The site on this ABM domain-containing protein poses a problem of mixed chemistry. Its strands and helices present aliphatic and aromatic side chains alongside acids, arginines and stretches of loop. A binder has to cover the greasy surface without stripping water from polar groups and leaving them unpartnered. All structures and outcomes here come from computation, not measurement.

Target sequence: MVIVAGHLVVDPQHRDDYLSGCVEVVRQARRTAGCLDFALSADLIDPGRVNIFERWESQAAVEAFRGGGTSDEQAASIRCASVAEYDVEGERTLI

Starting minibinder: SHFFFGLVLRVHFRLLAEDESAPPDIREAGREALELARIYRRPDEPGYRRRAREALEKARRAAGKLRRGGERYRESYAALRWLIEDMERRLAQ

Computed backbone of the complex, before any changes:
């Protein structure tokens, strides 16, 4: 199982437009075989921060996903990014 | 994921091109790498193979600049080498 997690930082006045531009990618990802979870969320504290969480059945599923991606104009609003993949051997359900 | 990997590359190379603390040749390498990353994203555009070949020539020179830049640019060099090699594989098909 693979988790992809981290964050982007955008100009605060552009965060809502950035998130709106990602809605179709999120829908497409959630319909993709092997996608267990896919979320982009506004951070509660930092007004330019977008949090990322993805969970996939396998590395092959992660690599096969080819969402339309952010436009070059939206990508230009990103000031920094910190996103990583994590190989997870197991899980323990808490709820 | 392929989605975030492509985005991370474009962000990384843009930030490199805009880094006022970097030498002019390193900033130019960032712009050349960004050009390749933008073409890589759009394989269905008319003229893709020609534009990719032209951008690869610039990107190979950019990789040389990053390699000579030493440890500070090691990750930038590795990312650009990956992108060059994957583009070359696409064009070989």
């Amino acid at each position: 199982m693979v988790i992809v997690a981290g964050h982007l930082v955008v100009d605060p006045q552009h965060r809502d437009d950035y998130l709106s531009g990602c809605v179709e990618v999120v829908r497409q990802a959630r319909r993709t075989a092997g996608c267990l979870d896919f979320a982009l969320s506004a951070d509660l504290i930092d007004p330019g921060r977008v949090n990322i969480f993805e969970r996939w059945e396998s590395q092959a599923a992660v690599e096969a996903f080819r969402g339309g991606g952010t436009s070059d104009e939206q990508a230009a609003s990103i000031r920094c990014a910190s996103v990583a993949e994590y190989d997870v051997e197991g899980e323990r359900t808490l709820i | 994921s392929h989605f975030f990997f492509g985005l991370v590359l474009r962000v990384h190379f843009r930030l490199l091109a805009e880094d006022e603390s970097a030498p002019p040749d390193i900033r130019e390498a960032g712009r050349e790498a960004l050009e390749l990353a933008r073409i890589y994203r759009r394989p269905d555009e008319p003229g893709y193979r020609r534009r990719a070949r032209e951008a690869l020539e610039k990107a190979r020179r950019a990789a040389g600049k990053l390699r000579r830049g030493g440890e500070r640019y090691r990750e930038s060099y590795a990312a650009l080498r990956w992108l060059i090699e994957d583009m070359e594989r696409r064009l070989a098909q």

The starting design cannot be placed on the target with confidence. Each variant is compared with the parent, meaning the best design up to that point.

## Variant 1: Leu15→Met

Leu15→Met, in the binder's first helix, ranks about level with the parent and is not kept. Neither design settles into a reliable pose, so there are no contacts to compare for these two flexible hydrophobic side chains.

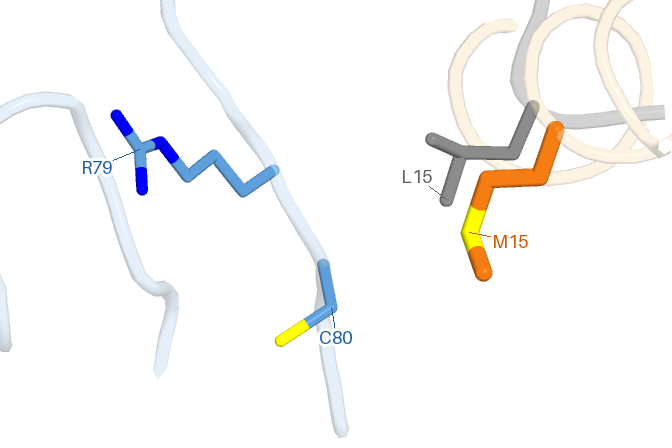
Leu15→Met near target Arg79 and Cys80, with the old side chain in gray, the new one in orange and target residues in blue. Each close-up shows one of several predicted models, with close polar atoms joined by dashes; only those that persist from model to model count as bonds in the text.

## Variant 2: Phe4→Thr

Phe4→Thr ranks higher and becomes the parent. The complex now has a defined pose, in which Thr4, early in the first helix, hydrogen bonds to Glu54 on a target strand. A small hydroxyl side chain can partner this carboxylate, as a phenyl ring cannot. Removing bulk may also help the helix seat itself.

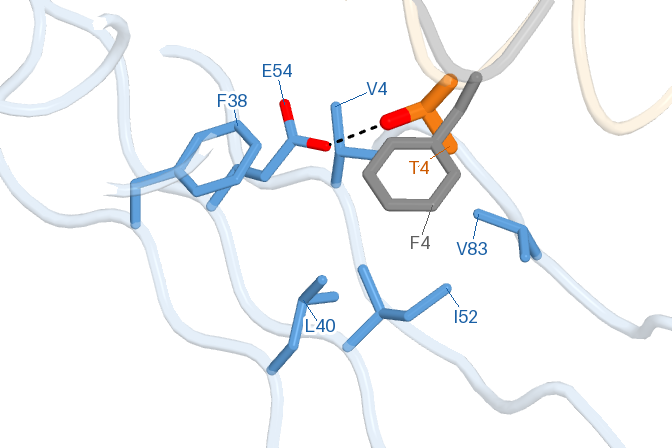
Phe4→Thr among target Val4, Phe38, Ile52, Glu54 and Val83.

## Variant 3: Leu7→Met

With Leu7→Met, the design ranks lower. In the parent, this first-helix leucine rests against target Thr70, Ala75 and Ile78; with methionine, the pose becomes uncertain. Hydrophobicity alone seems insufficient, and leucine's compact, branched shape may be what suits the patch.

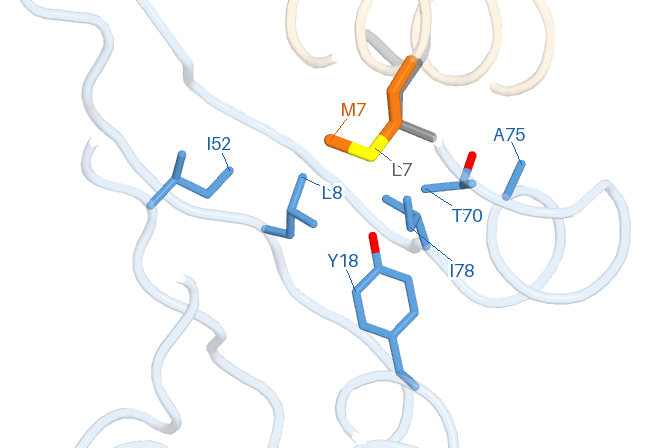
Leu7→Met with target Leu8, Tyr18, Thr70, Ala75 and Ile78.

## Variant 4: Leu7→Trp

Leu7→Trp also ranks lower. Leucine's fit against target Thr70, Ala75 and Ile78 again gives way to an unreliable placement. The indole is probably too large, and both swaps at this position point to a need for a particular shape. Leu7 stays.

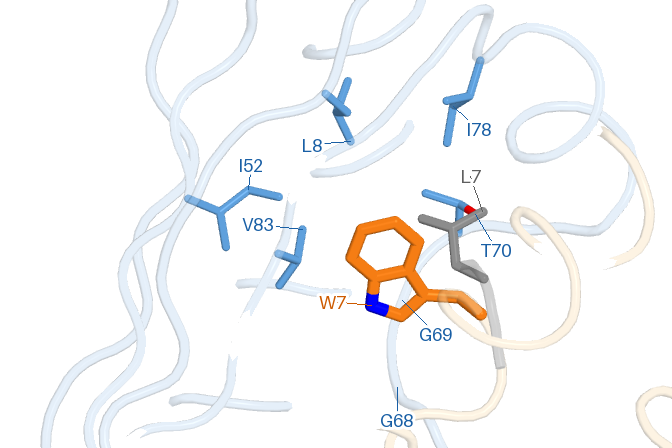
Leu7→Trp with target Leu8, Ile52, Thr70, Ile78 and Val83.

## Variant 5: Ser1→Tyr

At the binder's N-terminus, Ser1→Tyr lowers the rank. Serine hydrogen bonds to target Glu54 through both backbone and side chain while nestling against Trp56 and Phe65. Tyrosine only grazes target Glu63 and Arg66, and the contacts of neighboring binder His2 shift. The ring apparently cannot occupy serine's niche.

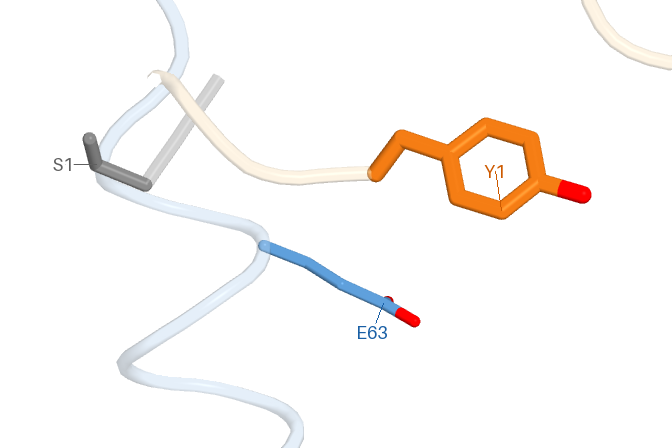
Ser1→Tyr near target Glu63, with the old binder laid onto the new pose.

## Variant 6: Arg10→Phe

Arg10→Phe ranks far higher and is carried forward. From the first helix, arginine forms a salt bridge with target Asp72 and a hydrogen bond to the Thr70 backbone. Phenylalanine gives up both and lies against target Asp72 and Ala75.

Binder His2, Phe3 and Thr4 gain contact with target Val62, Arg66 and Val83, respectively, while His2 leaves target Arg66 and binder Leu7 leaves target Thr70. Covering this helical surface with a ring may be worth more than polar bonds that compete with water, and the adjusted seating may contribute.

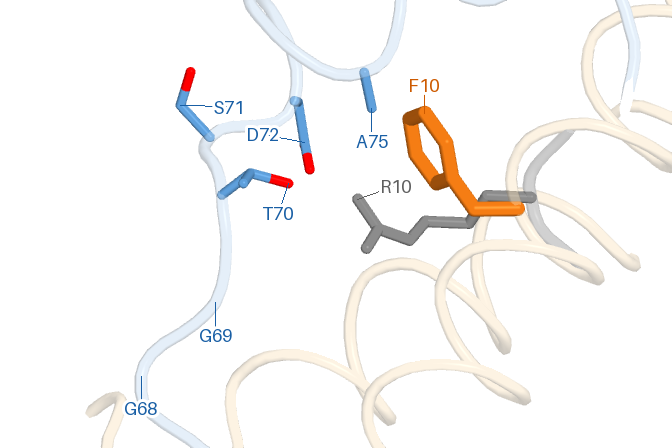
Arg10→Phe beside target Thr70, Ser71, Asp72 and Ala75.

## Variant 7: His2→Ser

His2→Ser, at the start of the first helix, ranks below the parent. The backbone hydrogen bonds to target Val62 and Phe65 survive, but histidine's packing against Val62 and Glu63 is exchanged for a bond to the Glu63 backbone and contact with Arg66. Binder Tyr40 loses its hold on target Arg66, and binder Phe10 parts from target Asp72. The new bond seems not to repay these losses.

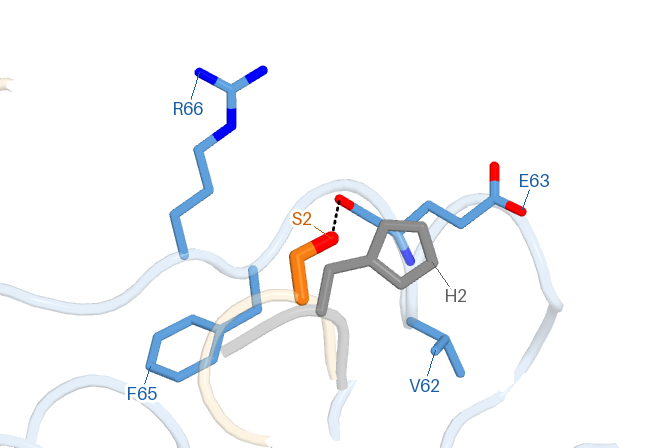
His2→Ser with target Val62, Glu63, Phe65 and Arg66.

## Variant 8: Arg14→Tyr

The design ranks far lower with Arg14→Tyr. Reaching from the first helix, arginine hydrogen bonds to the backbone of target Ala75, Ala76 and Ile78, whereas tyrosine merely leans on Ala76. Binder Tyr40 also lets go of target Arg66. A guanidinium can donate to several carbonyls at the end of a helix, and a lone phenolic hydroxyl is probably a poor substitute.

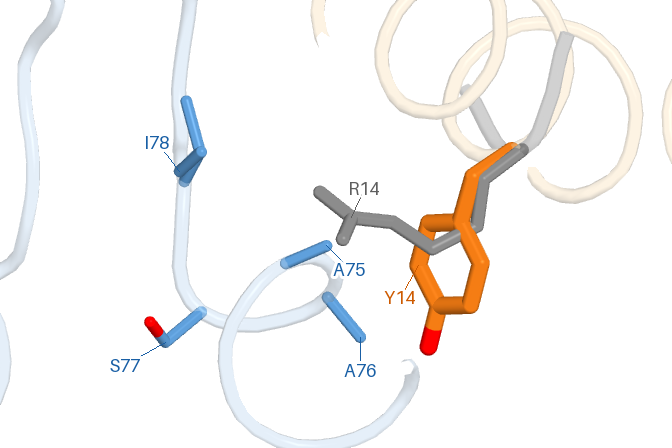
Arg14→Tyr beside target Ala75, Ala76, Ser77 and Ile78.

## Variant 9: Leu15→Asn

Leu15→Asn ranks higher and joins the parent. Leucine hardly reaches target Arg79, while asparagine hydrogen bonds to its backbone. An amide suits the available backbone of a strand, which plausibly outweighs the loss of packing between binder Arg14 and target Ala76. Methionine offers no such group, although its test comes in a design without a settled pose.

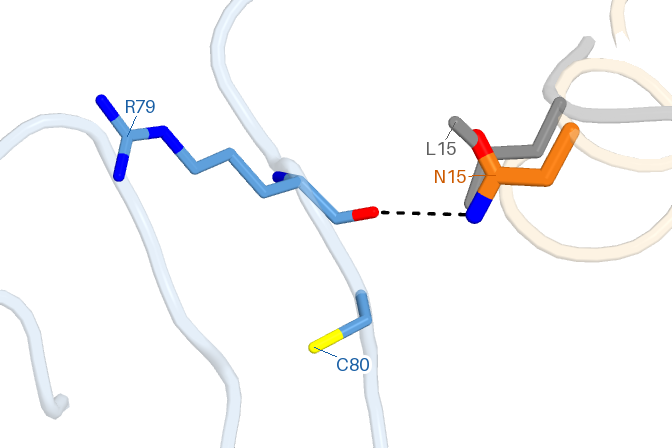
Leu15→Asn next to target Arg79 and Cys80.

## Variant 10: Phe5→Lys

A lower rank follows Phe5→Lys in the first helix. The ring covers target Val4 and Glu85; lysine makes a salt bridge with Glu85 but abandons the valine. Elsewhere, binder Thr4 loses target Val83, and binder Asp86 comes near the like-charged target Glu63. The ion pair appears to be worth less than the nonpolar cover it replaces.

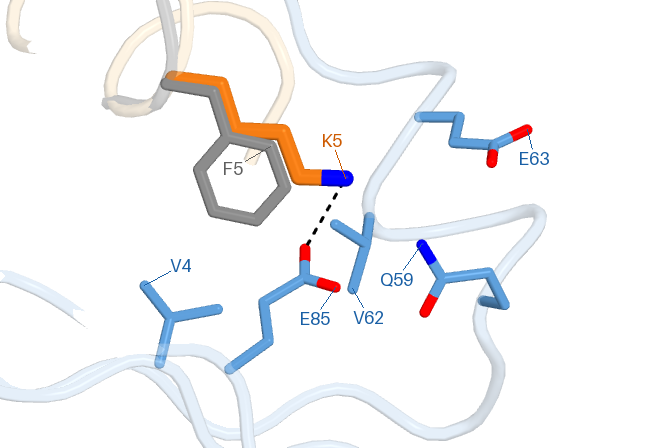
Phe5→Lys with target Val4, Val62, Glu63 and Glu85.

## Variant 11: Arg38→Ser

Arg38→Ser, in the second helix, leaves the rank essentially unchanged, so the parent stands. Arginine has no consistent target partner, while serine hydrogen bonds to target Asp72. Meanwhile, binder Arg14 loses its bond to the target Ala75 backbone, and the two effects may cancel.

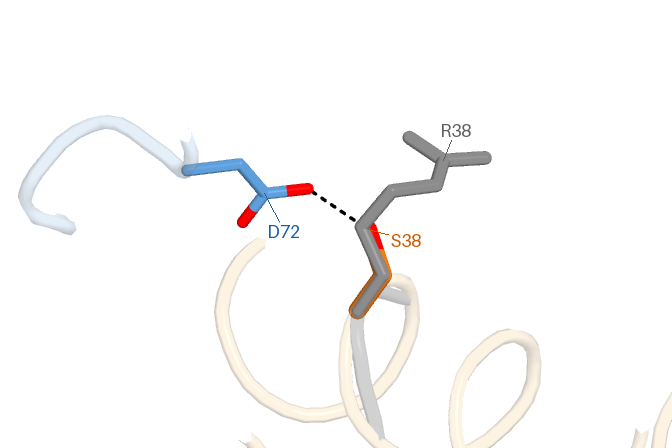
Arg38→Ser near target Asp72.

## Variant 12: Phe3→Tyr

Phe3→Tyr ranks about the same and is set aside. At this first-helix position, either ring contacts target Val25, Phe65 and Arg66, and the backbone bond to Phe65 persists. Tyrosine drops the contact with target Gly67, and its hydroxyl finds no bonding partner on the target.

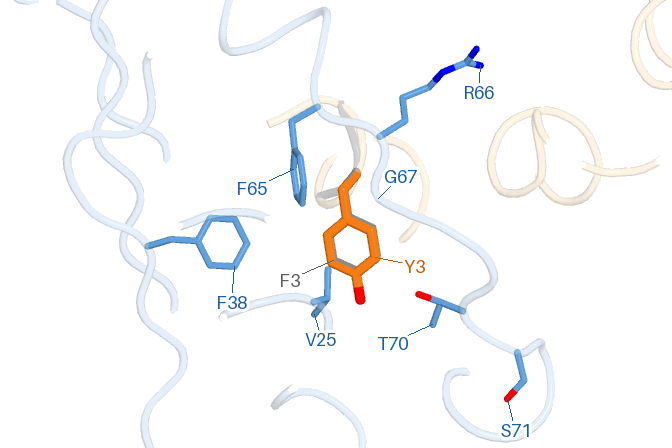
Phe3→Tyr among target Val25, Phe38, Phe65, Arg66 and Gly67.

## Variant 13: Tyr40→Gln

The rank holds steady with Tyr40→Gln, a second-helix swap that is not adopted. Glutamine loses the ring's packing against target Arg66 but preserves the hydrogen bond from the binder backbone to that arginine. The backbone may therefore matter more here than the side chain.

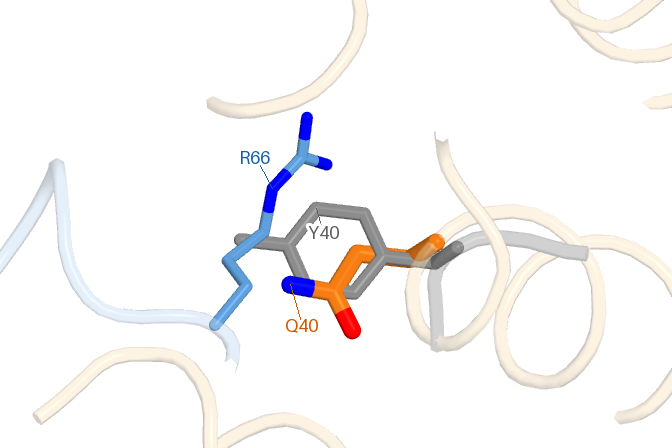
Tyr40→Gln beside target Arg66.

## Variant 14: Arg90→His

Arg90→His, in the fourth helix, ranks lower. Histidine still touches target Arg66 and removes a close approach of positive charges, but it lacks arginine's hydrogen bond to the target Glu63 backbone. Packing between binder Tyr40 and target Arg66 also goes. The long reach of arginine seems to justify its electrostatic cost.

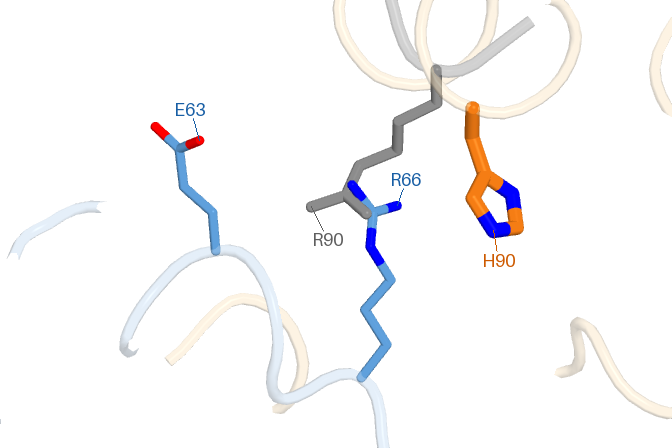
Arg90→His with target Glu63 and Arg66.

## Variant 15: Phe3→Trp

Phe3→Trp roughly ties with the parent, which keeps phenylalanine. The indole retains target Val25, Phe65 and Arg66, loses Gly67 and extends to Phe38 and Leu40, with the backbone bond intact. The contacts do not explain why this wider coverage brings no gain.

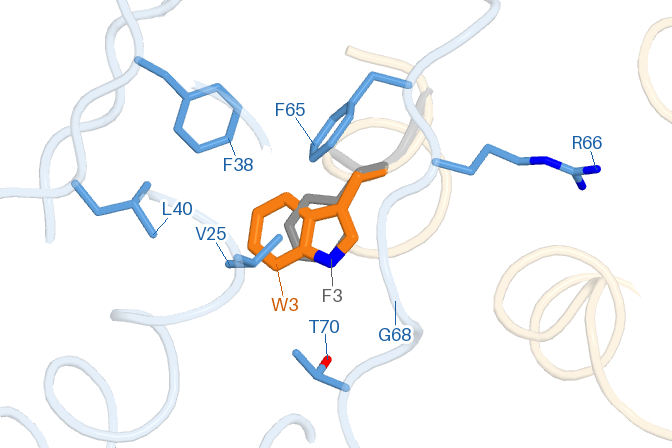
Phe3→Trp among target Val25, Phe38, Leu40, Phe65 and Arg66.

## Variant 16: His2→Pro

His2→Pro places the design lower. Proline touches target Glu63 and Phe65, but histidine's backbone bonds to Val62 and Phe65 vanish, along with its packing against Val62. Binder Phe3 loses its own backbone bond to target Phe65. Proline has no amide hydrogen to donate, which likely disrupts this pairing of main chains.

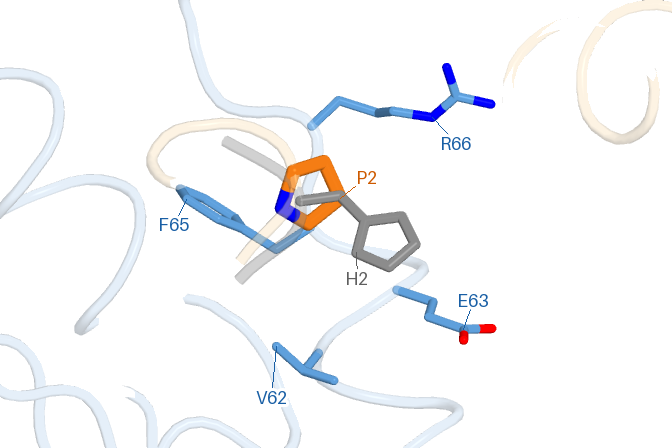
His2→Pro beside target Val62, Glu63, Phe65 and Arg66.

## Variant 17: Ser1→Met

Ser1→Met ranks far lower. Serine's bonds to target Glu54 and its fit against Trp56 and Phe65 are replaced by a backbone bond to Glu63. Binder His2 also loses its backbone bonds to target Val62 and Phe65. The longer, nonpolar side chain appears to dislodge the whole tip of the helix.

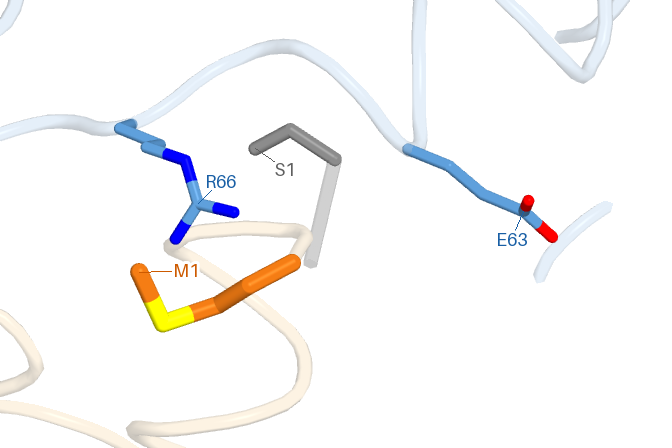
Ser1→Met near target Glu63 and Arg66, with the old binder superimposed on the new pose.

## Variant 18: Ser1→Asn

Ser1→Asn likewise ranks far below the parent. Asparagine still hydrogen bonds to target Glu54 and contacts Val62 and Phe65, but the backbone bond to Glu54 and the Trp56 contact are gone. Binder His2 comes away from target Val62. Polarity alone seems inadequate, and all three replacements suggest that serine's small size matters.

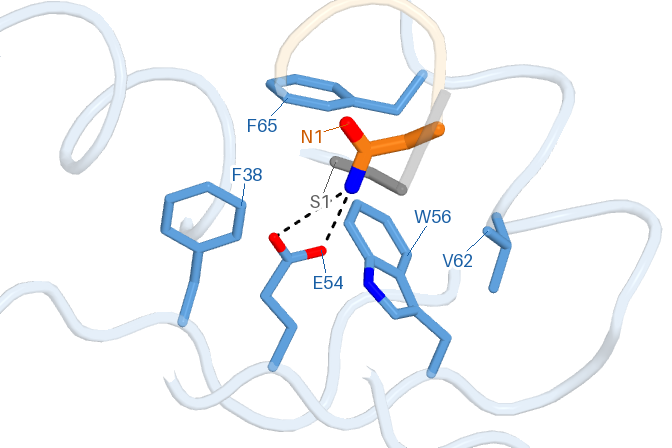
Ser1→Asn among target Phe38, Glu54, Trp56, Val62 and Phe65.

## Variant 19: His2→Val

With His2→Val, the rank is lower. Valine preserves the backbone bonds to target Val62 and Phe65 and the contact with Glu63, but its packing moves from Val62 to Arg66. That target arginine loses its packing with binder Tyr40 and its hydrogen bond to binder Tyr48. Every replacement for His2 gives up packing against target Val62, a possible common cause.

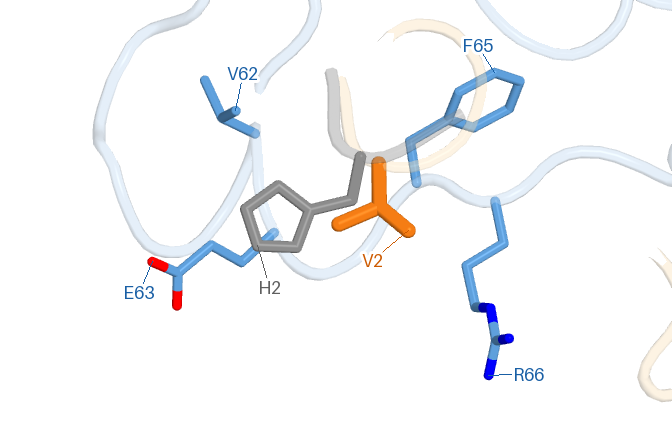
His2→Val near target Val62, Glu63, Phe65 and Arg66.

## What this target wants

The best design carries Phe4→Thr + Arg10→Phe + Leu15→Asn. It ranks far higher than the start, and its interface is predicted with confidence.

Final sequence: SHFTFGLVLFVHFRNLAEDESAPPDIREAGREALELARIYRRPDEPGYRRRAREALEKARRAAGKLRRGGERYRESYAALRWLIEDMERRLAQ

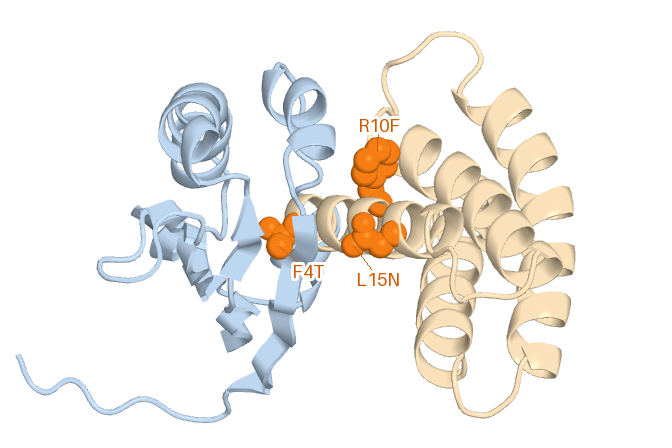
The whole final complex, with the target in pale blue, the binder in pale orange and side chains that differ from the start as orange spheres.

The predictions favor an interface carried by the binder's first helix. At its tip, the small hydroxyl residues Ser1 and Thr4 partner target Glu54, while binder His2 and Phe3 pair with the target backbone around Phe65. Histidine is preferred at position 2, and position 3 accepts phenylalanine, tyrosine or tryptophan.

Along the middle of the helix, the predictions favor well-fitted nonpolar side chains: Phe5 over target Val4, Leu7 against target Ala75 and Ile78, and Phe10 on target Ala75. Binder Val8 and Val11 extend this surface but are untested. Farther along, the preference turns to hydrogen-bonding side chains, with binder Arg14 and Asn15 engaging the target backbone between Ala75 and Arg79. From the other helices, binder Arg90 and the backbone of Tyr40 add support at target Glu63 and Arg66.

The swaps predicted to weaken binding are larger residues at position 1, serine, valine or proline at 2, lysine at 5, methionine or tryptophan at 7, and rings in place of arginine at 14 or 90. An added salt bridge or hydrogen bond is no assurance of a higher rank, especially when it disturbs existing packing or backbone bonds.